A nanobody on a putative LmbE-like protein: replacements at the interface and their predicted effects

Our target is a putative LmbE-like protein from Actinomycetes, possibly one domain of a longer chain: MQQEQEQSAGPGRPFTDAGTPESVWQAWRPGWAEFELTSPPPRAVVVAPHPDDEVLGVGGLLLRLHGLGTELAVVAVTDGDASHPGSPTLSPERLARRRIAEQAAALAELGLGDVPVHRAGLGDGRVAGHEDVLADLVAPLLTPACWVLTTWREDRHPDHEATGRAVALAAGRVGARMIEYPVWTWHWARPRDPRVPWSRARSVALPDSVRQAKRRAVEHYRSQIAPLSDDPADAAVLGPEILARLLRPTETLFV

The binder is a nanobody, 122 residues long, and it begins as this sequence: QVQLQESGGGLVQAGGSLRLSCAASGNTDGILLMGWYRQAPGKEREFVASIRGPFILVYADSVKGRFTISRDNAKNTVYLQMNSLKPEDTAVYYCAVIAHNPVVPYAWDKYWGQGTQVTVSS

This is the structural model for those sequences.
């Protein structure tokens, strides 16, 4: 009662820093078609705006594609240097170095340690200013037979949206198949939300072993899943409520 | 350079509500965090609430459940909805912004507003 009164400033529940609870998502039973993996591509490129997006969004799919013989590559758009602005613990430069190492460890955990990572070096929070540069970097990595996996262009994180737009340009130039993955959508959207293209949704089932490997890979992102200190600027980015929505038995793609 | 203008302060009875606004102007590209601090007479400036990126909200324990921070990106404006106000919330409230340094890679600058007075009477 008191909590809800104190949080009553806007539509829905006013304490939205945790986002839509996973229990709310679980109560909704969409009948999305399964994503078809019967004819996997010879090569897939995953484009990650920040170190962790590739694992959070499609880590299970990447592991399944690898097991089917698909050659993988990662494009790391930013090094995630701005996740903790004002941190008394880590400078942006040290945070970037930390996150690069965490990404390498996470990929190694998935058995993907030899997968090439192409670092674009764009500024965290500034991808929209460099979409043409990003498209020019991505396009040479693609062929018409490739799949390119990118964040959804309406995921409501500016870097995710800009990344999706840049990849759409690159894929369009080459004729590669672009596939979008939501990340923050599960935070701000609700079941049946008309802003989300549910008709484009496809489900990727994650066998228990793949799901557990994804969970172990996420644990390498220490700087994102736990506070750096008790200082407010060091608060965790990926709390348990956020992770619950990204460690499901499935992953979701928009095709 | 970023300029900050707070508004919405005033005198309110205990149990009442106020909504603070802070509009950012100038070179607002690269804003990473917007937030609120407060300073009561004779005390150190203290953290109240912040929003970083689009989704990460942090509150001081003393205001959690009573205050709500929000942001209008189109207007580069951050809001603090203050409900169930108590006399101990009396302070000057300062808007703060952290943005990328436009010249030095991997650096940020912090900007402060001039403050807005909030007075909660018993």
């Amino acid at each position: 009662m008191q909590q809800e009164q104190e949080q009553s400033a806007g539509p829905g529940r006013p304490f939205t820093d945790a986002g839509t609870p996973e229990s709310v998502w679980q109560a909704w039973r969409p009948g999305w078609a399964e994503f078809e993996l019967t004819s996997p591509p010879p090569r897939a490129v995953v484009v990650a705006p920040h170190p962790d997006d590739e694992v959070l969004g499609v880590g299970g799919l990447l592991l399944r594609l690898h097991g089917l013989g698909t050659e993988l590559a990662v494009v790391a758009v930013t090094d995630g240097d701005a996740s903790h602005p004002g941190s008394p613990t880590l400078s942006p430069e040290r945070l970037a170095r930390r996150r690069i190492a965490e990404q390498a460890a996470a990929l190694a955990e998935l058995g993907l340690g030899d997968v090439p990572v192409h670092r674009a070096g764009l500024g965290d929070g500034r991808v929209a200013g460099h979409e043409d540069v990003l498209a020019d970097l991505v396009a040479p990595l693609l062929t018409p037979a490739c799949w390119v996996l990118t964040t959804w262009r309406e995921d409501r994180h500016p870097d995710h949206e800009a990344t999706g737009r840049a990849v759409a340009l690159a894929a369009g130039r080459v004729g590669a198949r672009m596939i979008e993955y939501p990340v923050w959508t599960w935070h701000w959207a609700r079941p049946r939300d008309p802003r989300v293209p549910w008709s484009r949704a496809r489900s990727v089932a994650l066998p228990d072993s793949v799901r557990q490997a994804k969970r172990r890979a996420v644990e390498h992102y220490r700087s994102q899943i736990a506070p750096l200190s008790d200082d407010p600027a060091d608060a965790a980015v990926l709390g348990p409520e956020i992770l619950a929505r990204l460690l499901r038995p499935t992953e979701t793609l928009f095709v | 350079q970023v300029q900050l203008q707070e508004s919405g302060g005033g005198l309110v009875q205990a149990g009442g509500s106020l909504r603070l606004s802070c509009a950012a102007s100038g070179n607002t590209d690269g804003i990473l965090l917007m937030g609120w601090y407060r300073q009561a007479p004779g005390k150190e400036r203290e953290f109240v609430a912040s929003i970083r990126g689009p989704f990460i909200l942090v509150y001081a324990d003393s205001v959690k459940g009573r205050f709500t921070i929000s942001r209008d990106n189109a207007k580069n404006t951050v809001y603090l909805q203050m409900n169930s106000l108590k006399p101990e919330d009396t302070a000057v409230y300062y808007c703060a912004v952290i943005a990328h340094n436009p010249v030095v890679p991997y650096a940020w600058d912090k900007y402060w507003g001039q403050g807005t007075q909030v007075t909660v009477s018993s």

Residues are numbered sequentially along each chain as shown. The structures and the outcomes alike are computed, not measured, so whether any of these nanobodies really binds is unknown.

The site on the target is built mostly from loops. One stretch runs from R13 to D17, with F15 exposed in it. Another runs from D81 to G86, next to a helix that offers P92 and E93. R126 stands nearby. R156, H157, W184, H187 and W188 form a patch rich in aromatic rings, and the loop from P232 to V237 completes the surface. The binder meets all this mainly with its second and third CDR loops, helped by the first. The starting design is the first baseline, and each step is compared with the baseline of the moment.

The first step makes three replacements: L33F in CDR1, and F55Y and V58A in CDR2. In the baseline, L33 rests on the target's P85, F55 sits among R156, H157, W184, H187 and W188, and V58 lies against P232. Predicted binding is greatly reduced, and the baseline stays. The model no longer settles on a dependable placement, so there are no new contacts to read, and the three changes can't be told apart.

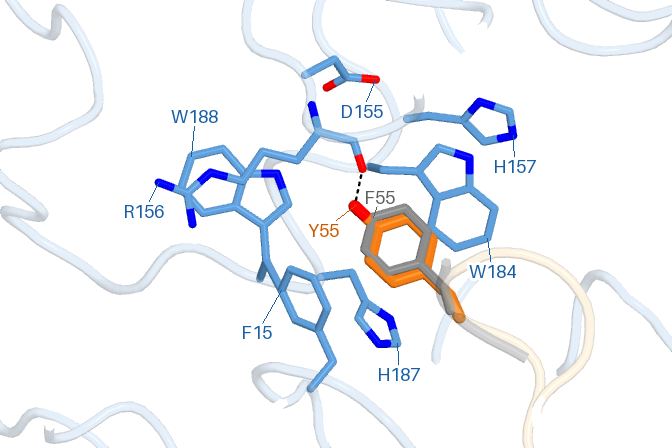
F55Y in CDR2 near target residues R156, H157, W184, H187 and W188, with the old side chain in gray, the new one in orange and the target's residues in blue. The close-ups each come from a single predicted structure, whose polar contacts are dashed; the description keeps to bonds found in a majority of the models.

The second step is Y106A, in CDR3. Y106 lays its ring against the target's D81, P92 and E93. The variant comes out far behind in the prediction, and the baseline is kept. Once again the model finds no placement it trusts. Here only one residue changes, so the loss belongs to it: alanine is probably too small to fill the space the tyrosine ring occupies.

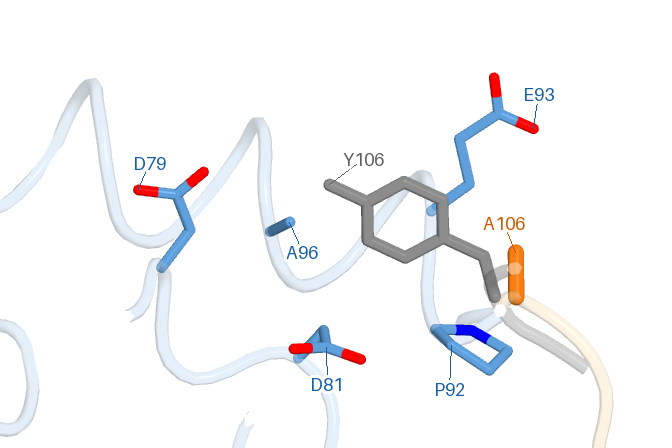
Y106A in CDR3, with target residues D81, P92 and E93 among those drawn.

Next comes D29K, in CDR1. D29 has no steady contact with the target, and the replacement reverses its charge. Predicted binding is essentially unchanged, and the baseline stands. K29 finds no steady partner either, which fits a side chain that matters little to the modelled interface.

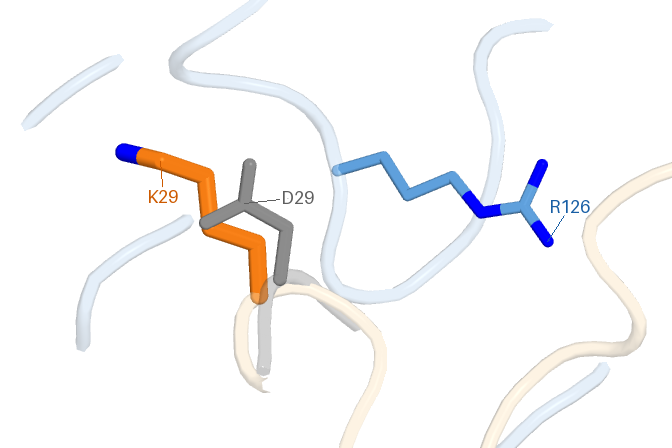
D29K in CDR1, with target residue R126.

The fourth step moves one position along, to G30D. G30 also lacks a steady contact, though the target's positively charged R126 is close by. The variant is inferior by the score, and the baseline remains. D30 does form a salt bridge with R126, and Y59 now touches D17, but the whole pose shifts. The added contacts don't explain the loss; the shift may be part of it.

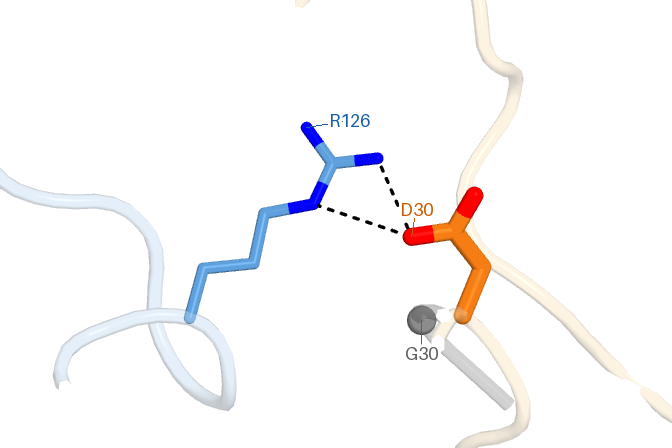
G30D in CDR1, with target residue R126.

Step five combines L32K and L33Y in CDR1 with R52L in CDR2. L32 touches the target's A82 and P85, and L33 touches P85. R52 does more: its side chain hydrogen-bonds to the backbone of S83, A233 and A235, and also lies on P85. Predicted binding drops sharply, and the baseline holds. No reliable pose emerges. Leucine can't make the hydrogen bonds of arginine, which may contribute, but the step doesn't separate the three replacements.

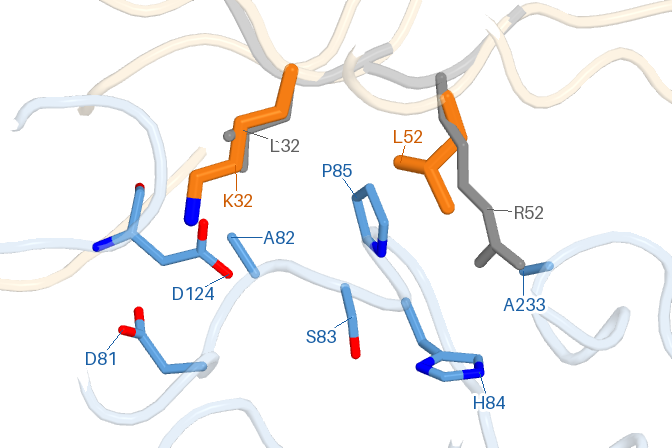
L32K and R52L laid onto the earlier design's pose, with target residues A82, S83, P85 and A233 among those drawn.

The sixth step is Y59W, in CDR2. Y59 packs against the target's F15. The variant comes out ahead in the prediction and becomes the new baseline. W59 keeps its hold on F15 and adds a hydrogen bond between the two backbones, while W108, over in CDR3, now reaches H84. A likely reason is that tryptophan offers F15 a larger aromatic surface.

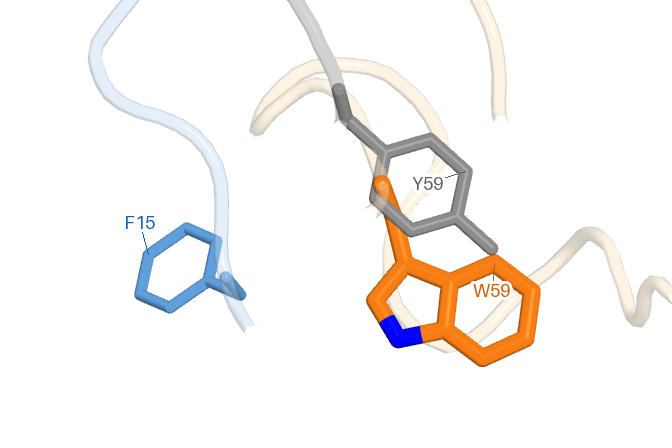
Y59W in CDR2, with target residue F15.

From that baseline, step seven makes L33N in CDR1 with I51H and L57I in CDR2. L33 still rests on P85, I51 has no steady contact, and L57 shares a backbone hydrogen bond with the target's D17. Predicted binding is improved, and this triple variant is carried forward. N33 stays on P85, and H51 remains without a steady partner. I57 keeps the backbone bond and now packs on D17 as well, while V58 regains P232. The contacts point toward position 57, but the three replacements arrive together, so none can claim the gain.

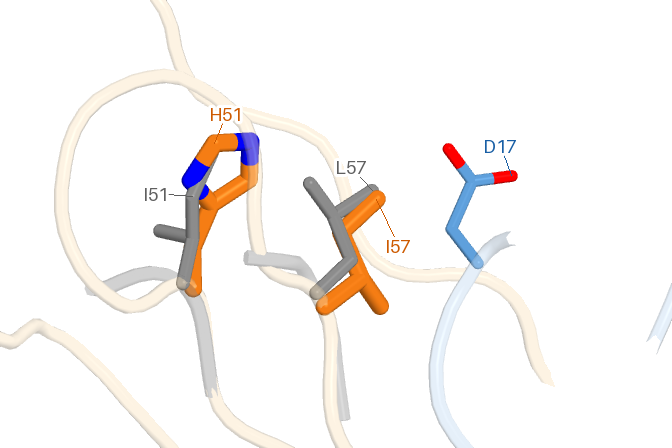
I51H and L57I in CDR2, with target residue D17.

Step eight returns to R52, this time as R52H. In the current baseline, the arginine side chain hydrogen-bonds to the backbone of S83 and A235 and lies on P85. The variant is far inferior by the score, and the baseline stays. H52 touches only A233, and D61 loses its contact with F15. The probable cause is that histidine, a shorter side chain, doesn't recover the arginine's hydrogen bonds.

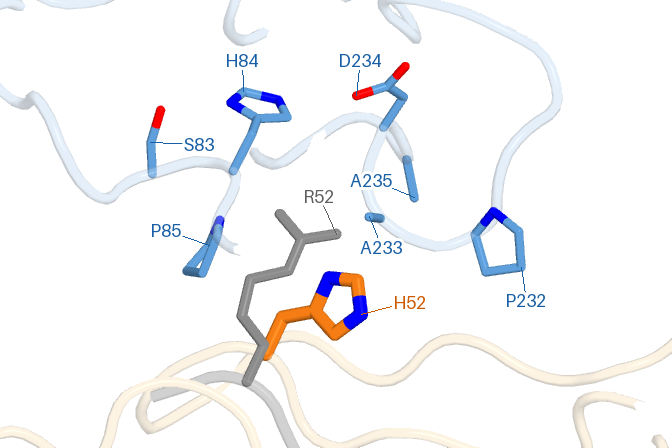
R52H in CDR2, with target residues S83, P85, A233 and A235 among those drawn.

Step nine joins D29A and G30N in CDR1 to F55Y in CDR2. D29 has no steady contact, G30 only grazes R126, and F55 sits in its aromatic patch as before. Predicted binding is much reduced, and the baseline is unchanged. Y55 keeps every contact of the phenylalanine, and its side chain gains a hydrogen bond to the backbone of R156. Elsewhere, P54 loses P158, I56 loses W184, and I57 loses its backbone bond with D17. Those losses fit the result, but which replacement causes them is not resolved.

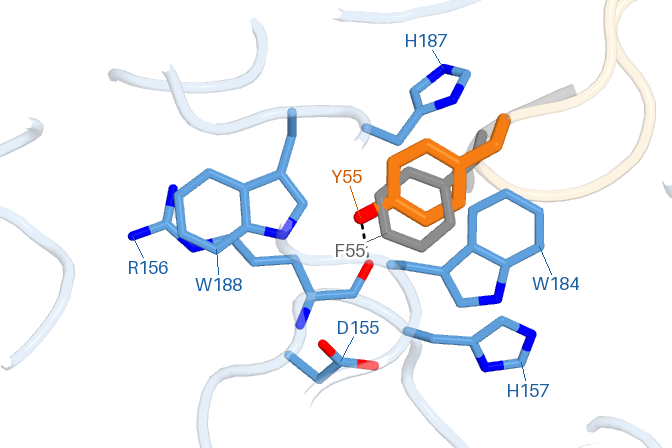
F55Y in CDR2, with target residues R156, H157, W184, H187 and W188 among those drawn.

The tenth step is H100N, in CDR3. The H100 side chain hydrogen-bonds to the backbone of D124 and packs on R126. The variant comes out level with the baseline, which is retained. N100 still packs on R126 but drops the bond to D124, so that bond may count for little in the prediction.

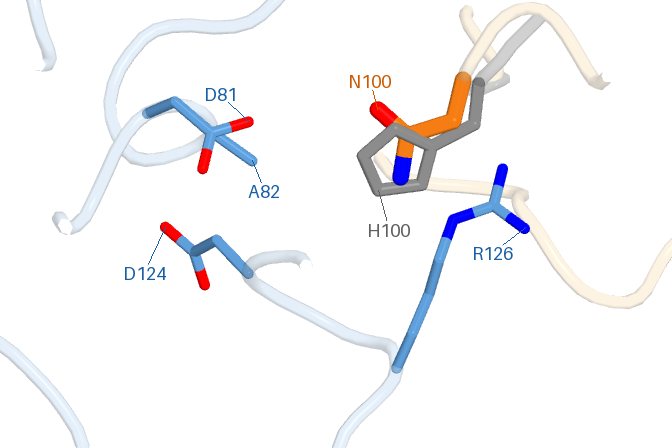
H100N in CDR3, with target residues D124 and R126 among those drawn.

Step eleven tries G30D again, now on the improved baseline, where G30 lightly touches R126. Predicted binding is strongly reduced, and the baseline stays. D30 again pairs with R126. Meanwhile I57 and W59 lose their backbone bonds with D17 and F15, and V58 loses P14. The new charge pair apparently doesn't make up for what slips away in CDR2.

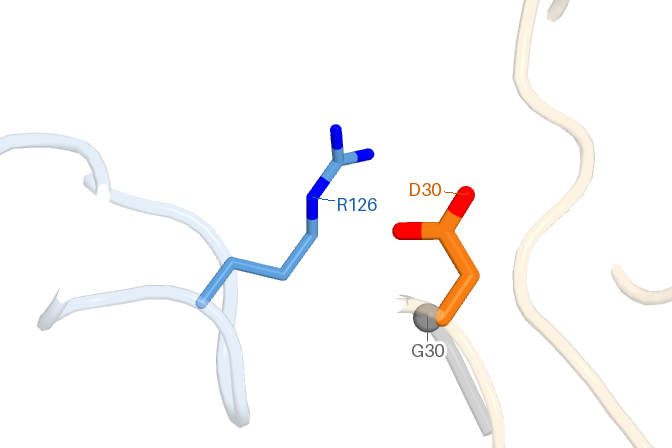
G30D in CDR1 of the later baseline, with target residue R126.

Step twelve makes G30E, I57L and V58H together. G30 grazes R126, I57 packs on D17 and shares the backbone bond with it, and V58 nestles among P14, P232 and A235. The variant falls far behind in the prediction, and the baseline is kept. No trustworthy pose survives. Histidine is bulkier and more polar than valine, which may suit that small nonpolar spot poorly, but the loss can't be divided among the three.

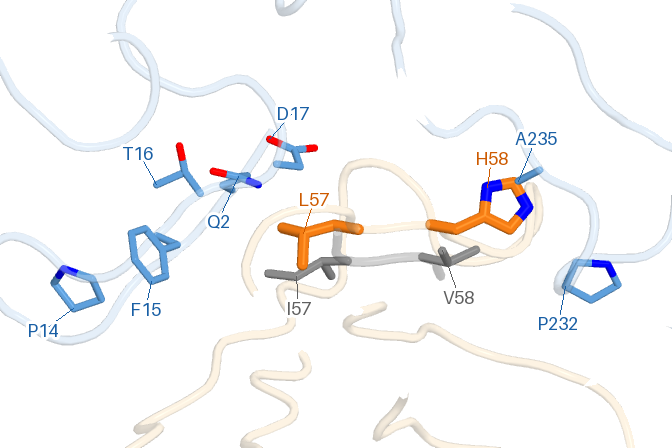
I57L and V58H in CDR2, with target residues P14, D17, P232 and A235 among those drawn.

Step thirteen isolates position 57 with I57T. The isoleucine has the same two contacts with D17, one through its backbone and one through its side chain. Predicted binding is reduced, and the baseline holds. T57 keeps the backbone bond but loses the packing, plausibly because threonine is smaller and less greasy.

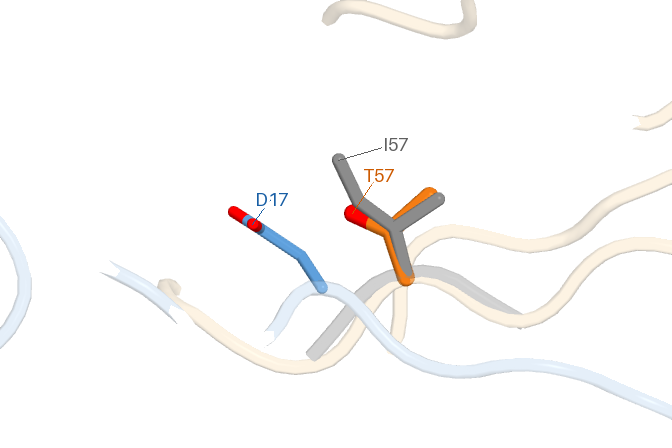
I57T in CDR2, with target residue D17.

Step fourteen is R52D. R52 still bonds to the backbone of S83 and A235 and rests on P85. The variant is far inferior by the score, and the baseline remains. The model gives no dependable pose. Aspartate is shorter and carries the opposite charge, so it is an unlikely stand-in for arginine here.

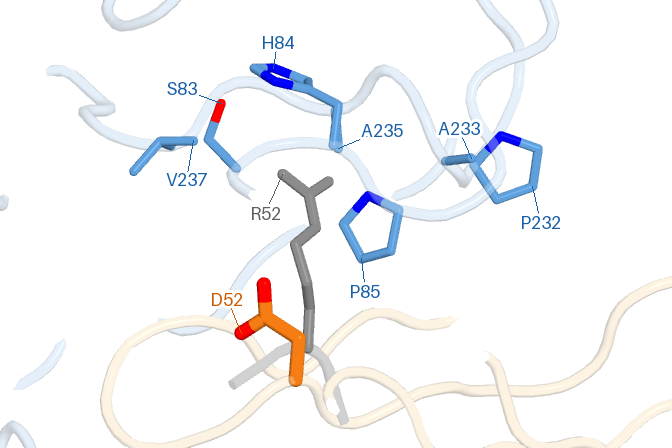
R52D laid onto the earlier design's pose, with target residues S83, P85, A233 and A235 among those drawn.

Step fifteen is W108Q, in CDR3. W108 spreads over the target's H84, P85, G86 and P92. Predicted binding is improved, and the variant becomes the baseline. Q108 gives up H84 and P85 but stays on P92, and its side chain hydrogen-bonds to the backbone of G86. That polar contact may be worth more here than the broad surface of the tryptophan.

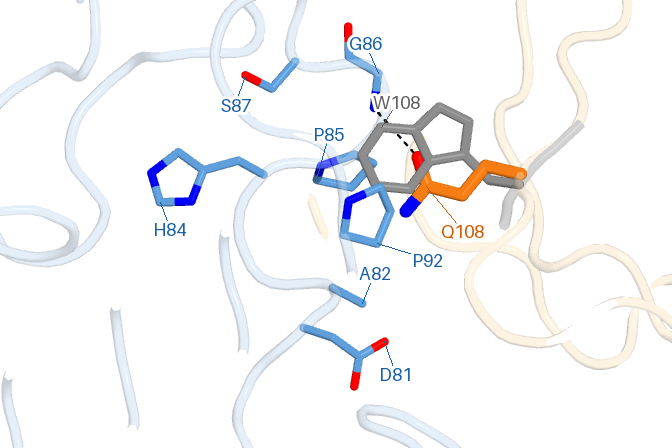
W108Q in CDR3, with target residues H84, P85, G86 and P92 among those drawn.

That is the last step, and its variant is the best design overall, predicted to be far better than the start. It carries L33N, I51H, L57I, Y59W and W108Q: QVQLQESGGGLVQAGGSLRLSCAASGNTDGILNMGWYRQAPGKEREFVASHRGPFIIVWADSVKGRFTISRDNAKNTVYLQMNSLKPEDTAVYYCAVIAHNPVVPYAQDKYWGQGTQVTVSS

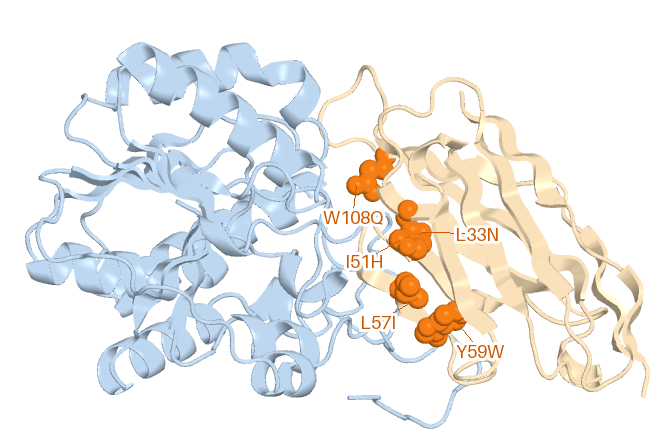
The whole final complex, with the target in pale blue, the binder in pale orange and the side chains that differ from the start as orange spheres.

So what does this target want from a binder? The predictions favor an arginine at 52, long enough to hydrogen-bond to the backbone on both sides of it, at S83 and A235. Histidine and aspartate each fail there alone, and leucine fails in company. They favor a tyrosine ring at 106 against D81, P92 and E93, tryptophan at 59 against F15, and a greasy isoleucine rather than threonine at 57 beside D17. At 108, glutamine with its bond to G86 is preferred to tryptophan.

Other lessons are softer. Phenylalanine at 55 and valine at 58 hold good contacts, and their alternatives appear only in losing combinations. Asparagine at 33 arrives in a winning combination, so its own share is unknown. Positions 29 and 100 tolerate the lysine and asparagine tried alone.

What the predictions advise against is an acid at 30: aspartate loses on two baselines despite its salt bridge with R126, and glutamate loses in a combination. A new contact, even a charged one, is worth having only if the rest of the interface stays in place.